# Minibinder variants against E. coli hydrogenase-4 component A

Target, hydrogenase-4 component A from Escherichia coli: MNRFVVAEPLWCTGCNTCLAACSDVHKTQGLQQHPRLALAKTSTITAPVVCHHCEEAPCLQVCPVNAISQRDDAIQLNESLCIGCKLCAVVCPFGAISASGSRPVNAHAQYVFQAEGSLKDGEENAPTQHALLRWEPGVQTVAVKCDLCDFLPEGPACVRACPNQALRLITGDSLQRQMKEKQRLAASWFANGGEDPLSLTQEQR

Starting binder, a 64-residue minibinder with three helices: HLERLRRRILRRLSEYSNPYTRYAVRVKAREYGLDRLYDLDNPRDYDRAARILADRFAYNYAHQ

Predicted structure:
Amino acid sequence: MNRFVVAEPLWCTGCNTCLAACSDVHKTQGLQQHPRLALAKTSTITAPVVCHHCEEAPCLQVCPVNAISQRDDAIQLNESLCIGCKLCAVVCPFGAISASGSRPVNAHAQYVFQAEGSLKDGEENAPTQHALLRWEPGVQTVAVKCDLCDFLPEGPACVRACPNQALRLITGDSLQRQMKEKQRLAASWFANGGEDPLSLTQEQR
Amino acid sequence: HLERLRRRILRRLSEYSNPYTRYAVRVKAREYGLDRLYDLDNPRDYDRAARILADRFAYNYAHQ
């Protein structure tokens, strides 16, 4: 089960603290600073939108250079491999991938592992074949998405920074526990002759 | 080496059995006006659109 950050719209005030925290920790790591989440605004609510690290991710399936891969129960984008085609942004059902990344940062040698293990066998290693294209100076247009701040042992900066705790990291274990608790509450409701389980307990956790 | 990038992109776009790929190709083809020239439900026309898109993606990458 992939990990992802989820927002509670009722608790979001639209303060932009999560965007600033995301930008700051990535800038400090030498990564591009474009925020990897956005605030969606309607006439009645404001809520952060973050990549859901989908199972069978559409963005992974359409990436022609395999810059997007499954790692550590997440969908990760290697910006050094990205060619800026925007296919991933087109297919993301949440609009959580920005095509507005403006500066590639020095990536770790992750694409060496992708060249050996994630590229289709018998195909040429396309990222290494772009050596001439990679020397081009200046700004590269790249896709930007949430990486769960996996370089931080303390976890996602947006979750930690939200003053209203409107953001939560969901893992396979936490989701399963929530589902089982909801099932217990539903069973309790039926056993209590239709009494609302929420009126029996006031906890939200 | 640009030709190798183009062929790699085209290989992905030609995965006709993948509905996300077909959708992405349709959206991008529409952005370039190719849906006015090609019927993307026709496999030959789809392949022609995919080849043009692969050329454009490789060209745009090389000339940013």
């Amino acid at each position: 089960m992939n990990r992802f950050v989820v927002a509670e719209p009722l608790w979001c005030t639209g303060c932009n603290t999560c965007l600033a925290a995301c930008s700051d920790v990535h800038k400090t790591q030498g990564l591009q600073q474009h925020p990897r989440l956005a605030l969606a605004k309607t006439s009645t609510i404001t809520a952060p939108v973050v990549c859901h690290h989908c199972e069978e991710a559409p963005c992974l399936q359409v990436c022609p250079v395999n810059a997007i891969s499954q790692r550590d129960d997440a969908i990760q984008l290697n910006e050094s491999l990205c060619i800026g085609c925007k296919l991933c942004a087109v297919v993301c059902p949440f609009g959580a991938i920005s095509a507005s990344g403006s500066r590639p940062v020095n990536a770790h040698a992750q694409y060496v592992f992708q060249a050996e293990g994630s590229l289709k066998d018998g195909e040429e290693n396309a990222p290494t074949q772009h050596a001439l294209l990679r020397w081009e100076p200046g700004v590269q247009t790249v896709a930007v998405k949430c990486d769960l701040c996996d370089f931080l042992p303390e976890g996602p900066a947006c979750v930690r920074a939200c003053p209203n705790q409107a953001l939560r990291l969901i893992t396979g274990d936490s989701l399963q526990r929530q589902m089982k608790e909801k099932q217990r509450l539903a069973a309790s409701w039926f056993a209590n002759g239709g009494e609302d389980p929420l009126s029996l307990t006031q906890e939200q956790r | 080496h640009l030709e190798r990038l183009r062929r790699r992109i085209l290989r992905r776009l030609s995965e006709y059995s993948n509905p996300y790929t077909r959708y992405a190709v349709r959206v991008k083809a529409r952005e370039y006006g190719l849906d006015r020239l090609y019927d993307l439900d026709n496999p030959r026309d789809y392949d022609r659109a995919a080849r043009i898109l692969a050329d454009r993606f490789a060209y745009n990458y090389a000339h940013q």

The site was a largely hydrophobic surface of helices and loops with a few polar groups. Binder helix 1 lay against target Q61 to N66 and I83, while helix 2 covered target P58, Q61 and V90. Helix 3 met target I83, C85 and L87, and the binder's last residue reached a target strand at T141.

All structures and outcomes here were computed by a structure prediction model rather than measured, so real binding may differ.

## 1. A62E

Predicted affinity after A62E stood about level with that of the starting design, which remained the current lead. Neither alanine nor glutamate at this position near the end of binder helix 3 held a steady target contact, which probably explained the tolerance for a new charge. The pose shifted, and binder R8 gained a hydrogen bond to target N66 without evident benefit.

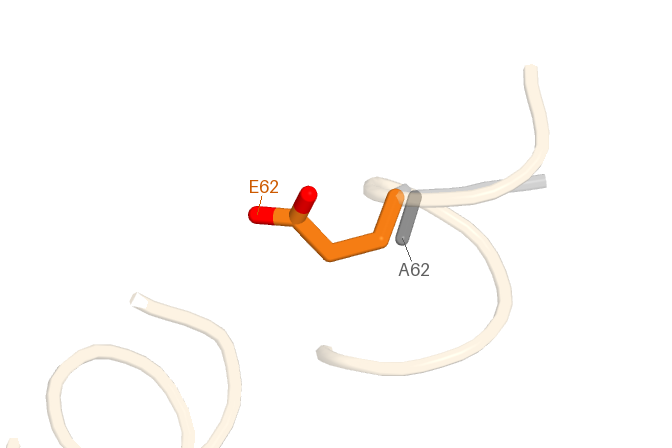
A62E is shown with the old side chain gray and the new one orange; target residues, blue in these close-ups, were too distant to draw. Only one of the repeated predictions is pictured each time, with dashes for its possible hydrogen bonds; the discussion ignores those that don't recur across predictions.

## 2. L5M

The L5M variant had lower predicted affinity than the current lead and was dropped. In binder helix 1, L5 had only grazed target V65 and I83, whereas methionine packed against both. The pose moved as well, so fitting the longer side chain may have disturbed the seating of the helix.

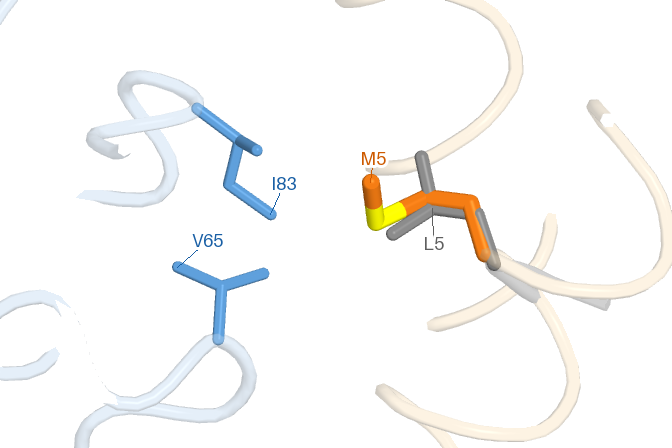
L5M is shown with target V65 and I83, the old binder overlaid on the new pose.

## 3. I9Y

For I9Y, the model predicted severely impaired binding, and the swap was discarded. I9 in binder helix 1 had rested on target P64 and I83, a good match for a compact aliphatic side chain. The tyrosine variant could not be placed reliably, so its contacts were unknown, but the large ring plausibly did not fit.

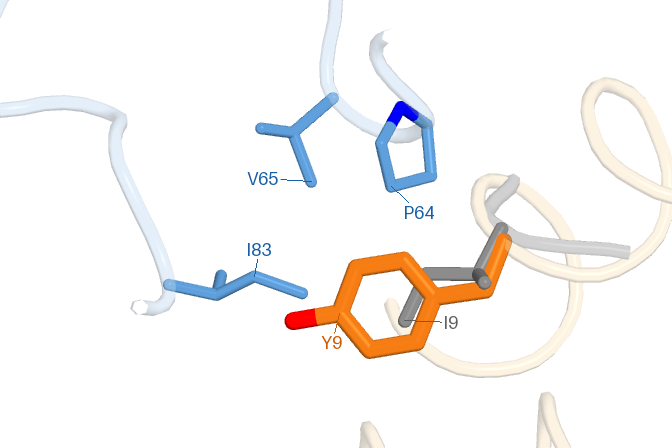
I9Y is shown as an overlay with target P64, V65 and I83.

## 4. R11Y and R12Q

With R11Y and R12Q in helix 1, the binder was expected to hold the target more loosely, and neither swap was kept. Position 11 had no steady contact before or after. Binder R12 had lain along target Q61 to P64, hydrogen bonding to the Q61 backbone and to N66. The shorter glutamine kept the backbone bond and most of the packing but lost N66. That loss was a plausible cause, although the paired swaps could not be separated.

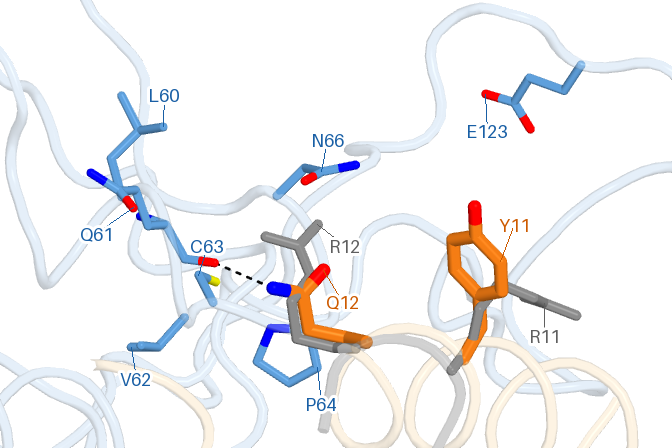
R11Y and R12Q are shown with target L60 to P64, N66 and E123.

## 5. P19Y

Computed affinity after P19Y stayed close to that of the current lead, so proline was retained. Neither residue, at the start of binder helix 2, engaged the target steadily. New contacts elsewhere, including binder A24 against target L87, brought no clear advantage.

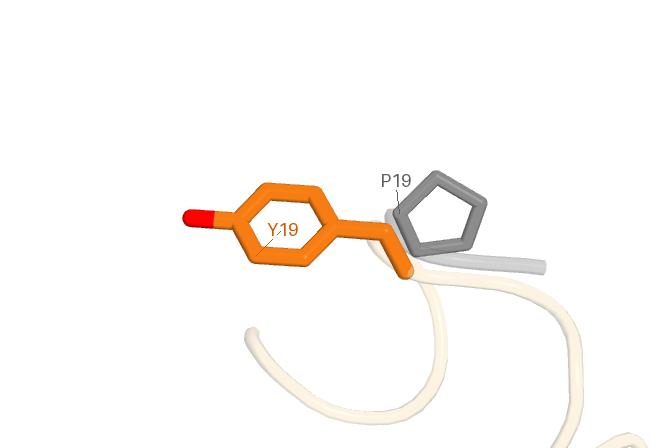
P19Y is shown with no target residue near enough to draw.

## 6. K28M and D47R

The variant carrying K28M and D47R rose slightly in predicted affinity and became the current lead. In binder helix 2, K28 had brushed target C85, K86, L87 and V90; in the shifted pose, methionine packed against target L132. Removing a positive charge from beside hydrophobic residues and a target lysine may have helped. Position 47 in binder helix 3 had no steady contact in either form, but a contribution from it could not be excluded.

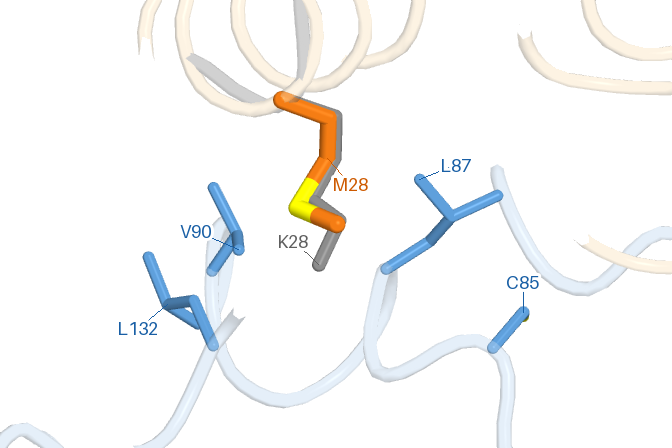
K28M is shown as an overlay with target C85, L87, V90 and L132.

## 7. M28G

The model indicated impaired binding for M28G, so methionine stayed. Glycine gave up the packing against target L132. Binder R8 also left target V65, and binder Q64 lost its bond to the target T141 backbone, though other contacts formed. Both the missing hydrophobic side chain and glycine's tendency to destabilize helices could have contributed.

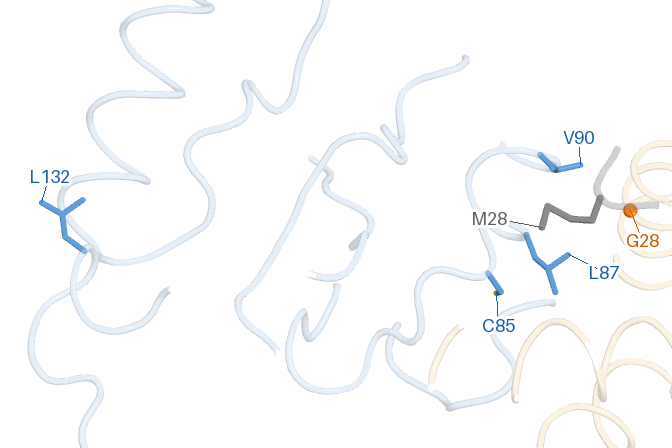
M28G is shown with target C85, L87, V90 and L132.

## 8. Y61L

With Y61L, the binder was predicted to bind more loosely, and tyrosine was kept. Leucine in binder helix 3 still met target I83, but the pose shifted. Despite some new contacts, binder R8, F57 and Q64 lost their hold on target V65, L87 and T141, respectively. The aromatic ring may have supported the wider interface in a way the smaller leucine could not.

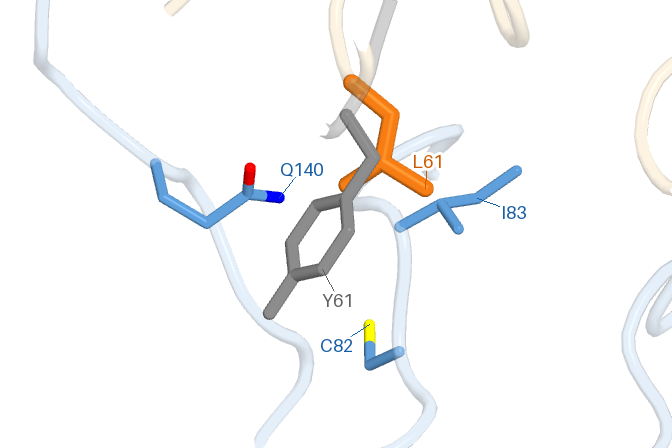
Y61L is shown with target C82, I83 and Q140.

## 9. R12M

Modelled affinity after R12M fell below that of the current lead, which kept its arginine. Binder R12 had hydrogen bonded to target N66 and the backbone of Q61 and C63, while packing along V62 to P64. Methionine retained only the P64 contact. As with glutamine earlier, the result suggested that this spot favored both long reach and hydrogen bond donors.

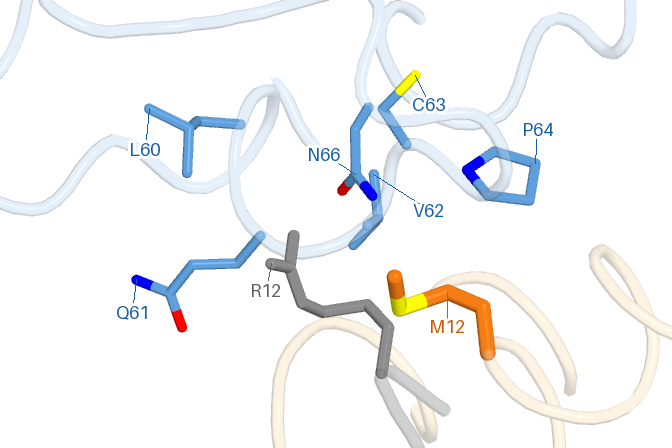
R12M is shown with target L60 to P64 and N66.

## 10. R56E

The R56E variant increased predicted affinity and became the current lead. Neither arginine nor glutamate at this position in binder helix 3 touched the target steadily, so contacts did not explain the gain. Reversing the charge might have eased repulsion within the arginine-rich binder or improved longer-range electrostatics.

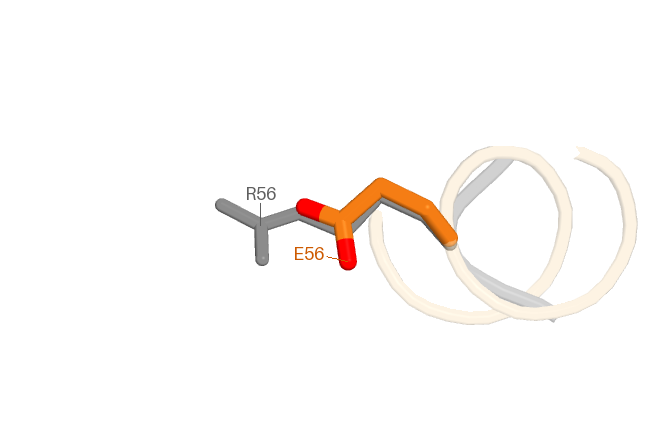
R56E is shown with no target residue within drawing distance.

## 11. Y46H and F57M

For Y46H with F57M, both in binder helix 3, the model gave slightly impaired binding, and the pair was dropped. Position 46 had no steady contact either way. Methionine preserved the packing of binder F57 against target C85 and L87 and added target W135. A rigid ring may have suited this patch better than a flexible chain, but either swap could have caused the small loss.

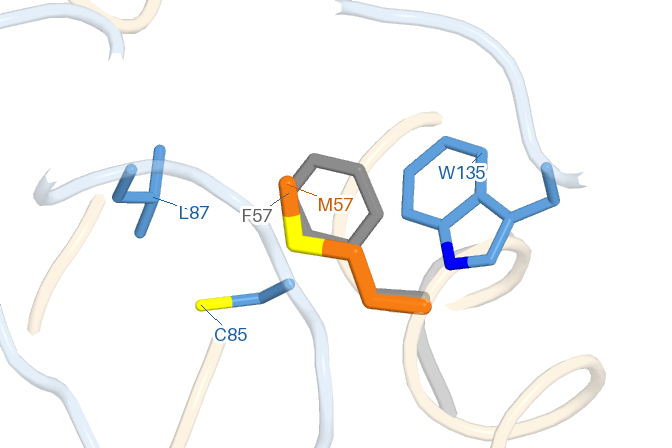
F57M is shown as an overlay with target C85, L87 and W135.

## 12. Q64R

With Q64R, the binder was expected to bind much like the current lead, so glutamine remained. The binder's terminal Q64 had rested against target Q140. In a shifted pose, arginine added packing against target Y111 and hydrogen bonds to Q140 and the H108 backbone. It also came near target R103, whose like charge may have offset those gains.

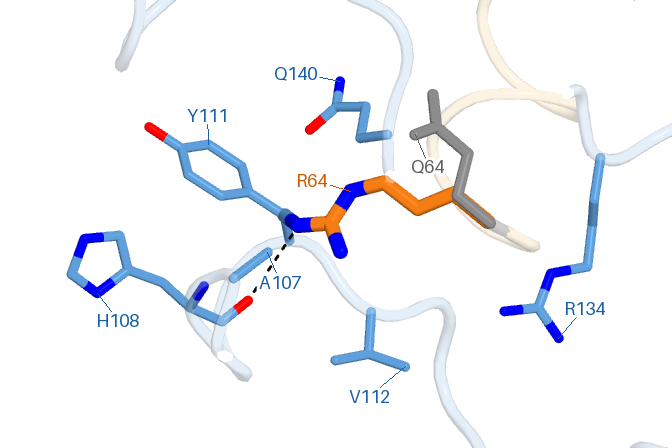
Q64R is shown as an overlay with target residues including H108, Y111 and Q140.

## 13. T21V

Predicted affinity after T21V stood slightly above that of the current lead, and the swap was carried forward. T21 in binder helix 2 had only skimmed target Q61 and V62, whereas valine packed against V62. Replacing a hydroxyl with a methyl preserved the branched shape and probably gave the target valine a better nonpolar partner.

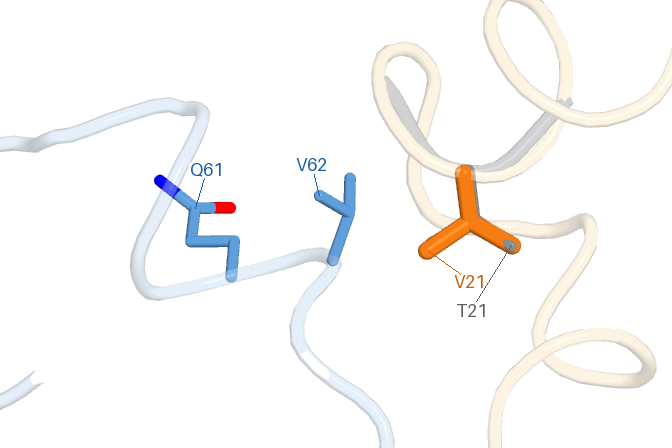
T21V is shown as an overlay with target Q61 and V62.

## 14. E56A and A62L

The variant combining E56A and A62L in binder helix 3 decreased predicted affinity and was set aside. The pose shifted, and A56 packed against target Y111 and L133, where glutamate had made no steady contact. Binder position 62 remained unengaged. Loss of the glutamate was the likelier cause, given the earlier R56E result, though this variant did not isolate it.

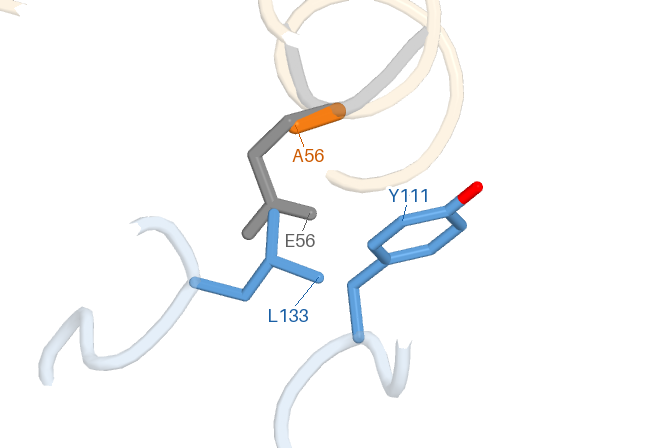
E56A is shown as an overlay with target Y111 and L133.

## 15. P19Y

The model returned essentially unaltered binding for P19Y on the updated lead, and proline again stayed. Binder position 19 still had no lasting target contact. Elsewhere, binder Y23 gained target V91 while binder Q64 lost its packing against target Q140, among changes with little net effect.

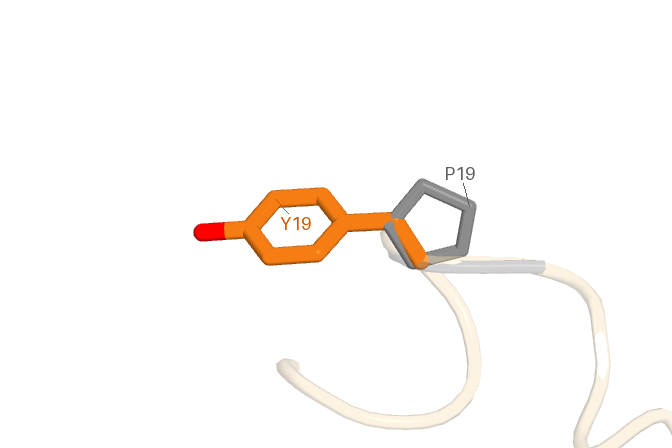
P19Y is shown as an overlay with no target residue close enough to draw.

## 16. Q64K

With Q64K, predicted binding was about as tight as for the current lead, and the swap was not adopted. Lysine at the binder's terminus kept the packing against target Q140 but lost the hydrogen bond to the T141 backbone as the pose moved. That bond seemed either minor or replaceable by new contacts, such as binder M28 against target L87.

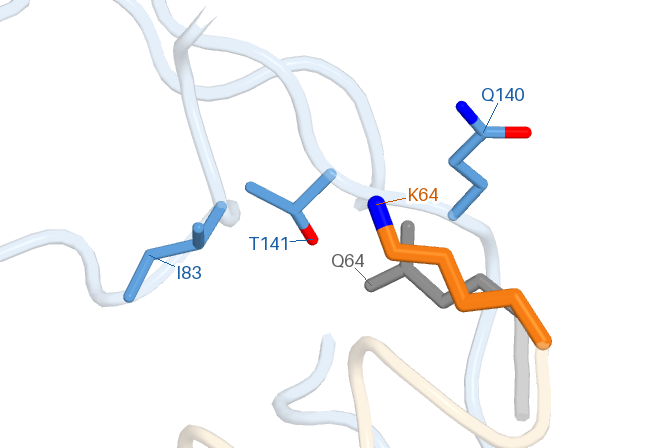
Q64K is shown as an overlay with target I83, Q140 and T141.

## 17. N18Q and L37N

Computed affinity after the loop swaps N18Q and L37N was roughly level with that of the current lead, and neither was kept. Binder N18 had hydrogen bonded to target Q61, which the longer glutamine only brushed. Binder position 37 had no steady contact in either form. The bond appeared dispensable, at least in this pairing.

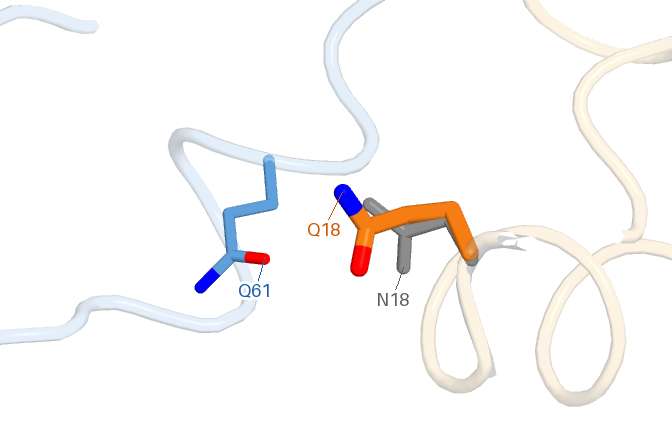
N18Q is shown as an overlay with target Q61.

## 18. Y59M

The Y59M variant approximately matched the current lead in predicted affinity and was not carried forward. Neither side chain at this position in binder helix 3 engaged the target consistently. The pose shifted and brought binder Y32 and E56 against target L132, with no apparent benefit.

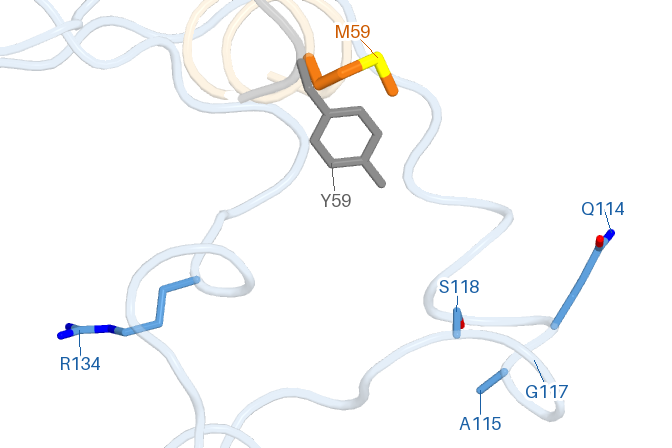
Y59M is shown with target Q114, A115, G117, S118 and R134.

## 19. A62H

For A62H, the model predicted essentially unchanged binding, so alanine stayed. Like the other residues tried at this position in binder helix 3, histidine found no steady partner. A shift in pose added binder Y20 against target V91 and binder M28 against target L87.

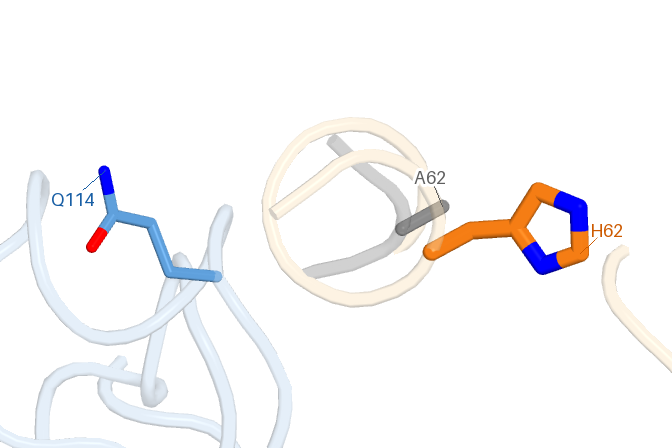
A62H is shown with target Q114.

## The final design and what the target favored

The best design was variant 13, carrying T21V, K28M, D47R and R56E. Its predicted binding was far better than that of the start, and its interface was modelled with confidence.

Final binder: HLERLRRRILRRLSEYSNPYVRYAVRVMAREYGLDRLYDLDNPRDYRRAARILADEFAYNYAHQ

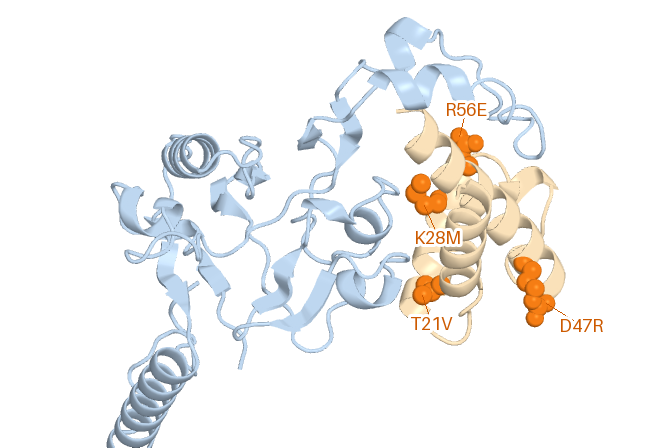
The final complex is shown with the target pale blue, the binder pale orange and the side chains that differ from the start as orange spheres.

In binder helix 1, the predictions favored a compact hydrophobic I9 against target P64 and I83, and the long, hydrogen-donating R12 along target Q61 to N66. In helix 2, they leaned toward nonpolar V21 against target V62 and M28, which finally lay against target V90 but changed partners between models. Binder Y20, Y23 and V27 also lined the interface but were never varied. In helix 3, they favored aromatic Y61 on target I83, glutamate at 56 despite its lack of steady contact and, less certainly, F57 on target C85 and L87.

Binder positions 19, 59 and 64 tolerated the swaps tried, as did 18 and 37 together, and 62 accepted glutamate or histidine. The predictions argued most strongly against tyrosine at binder position 9, and also against methionine at 5, replacing R12, glycine at 28 and leucine at 61. Added contacts alone were a poor guide to predicted affinity.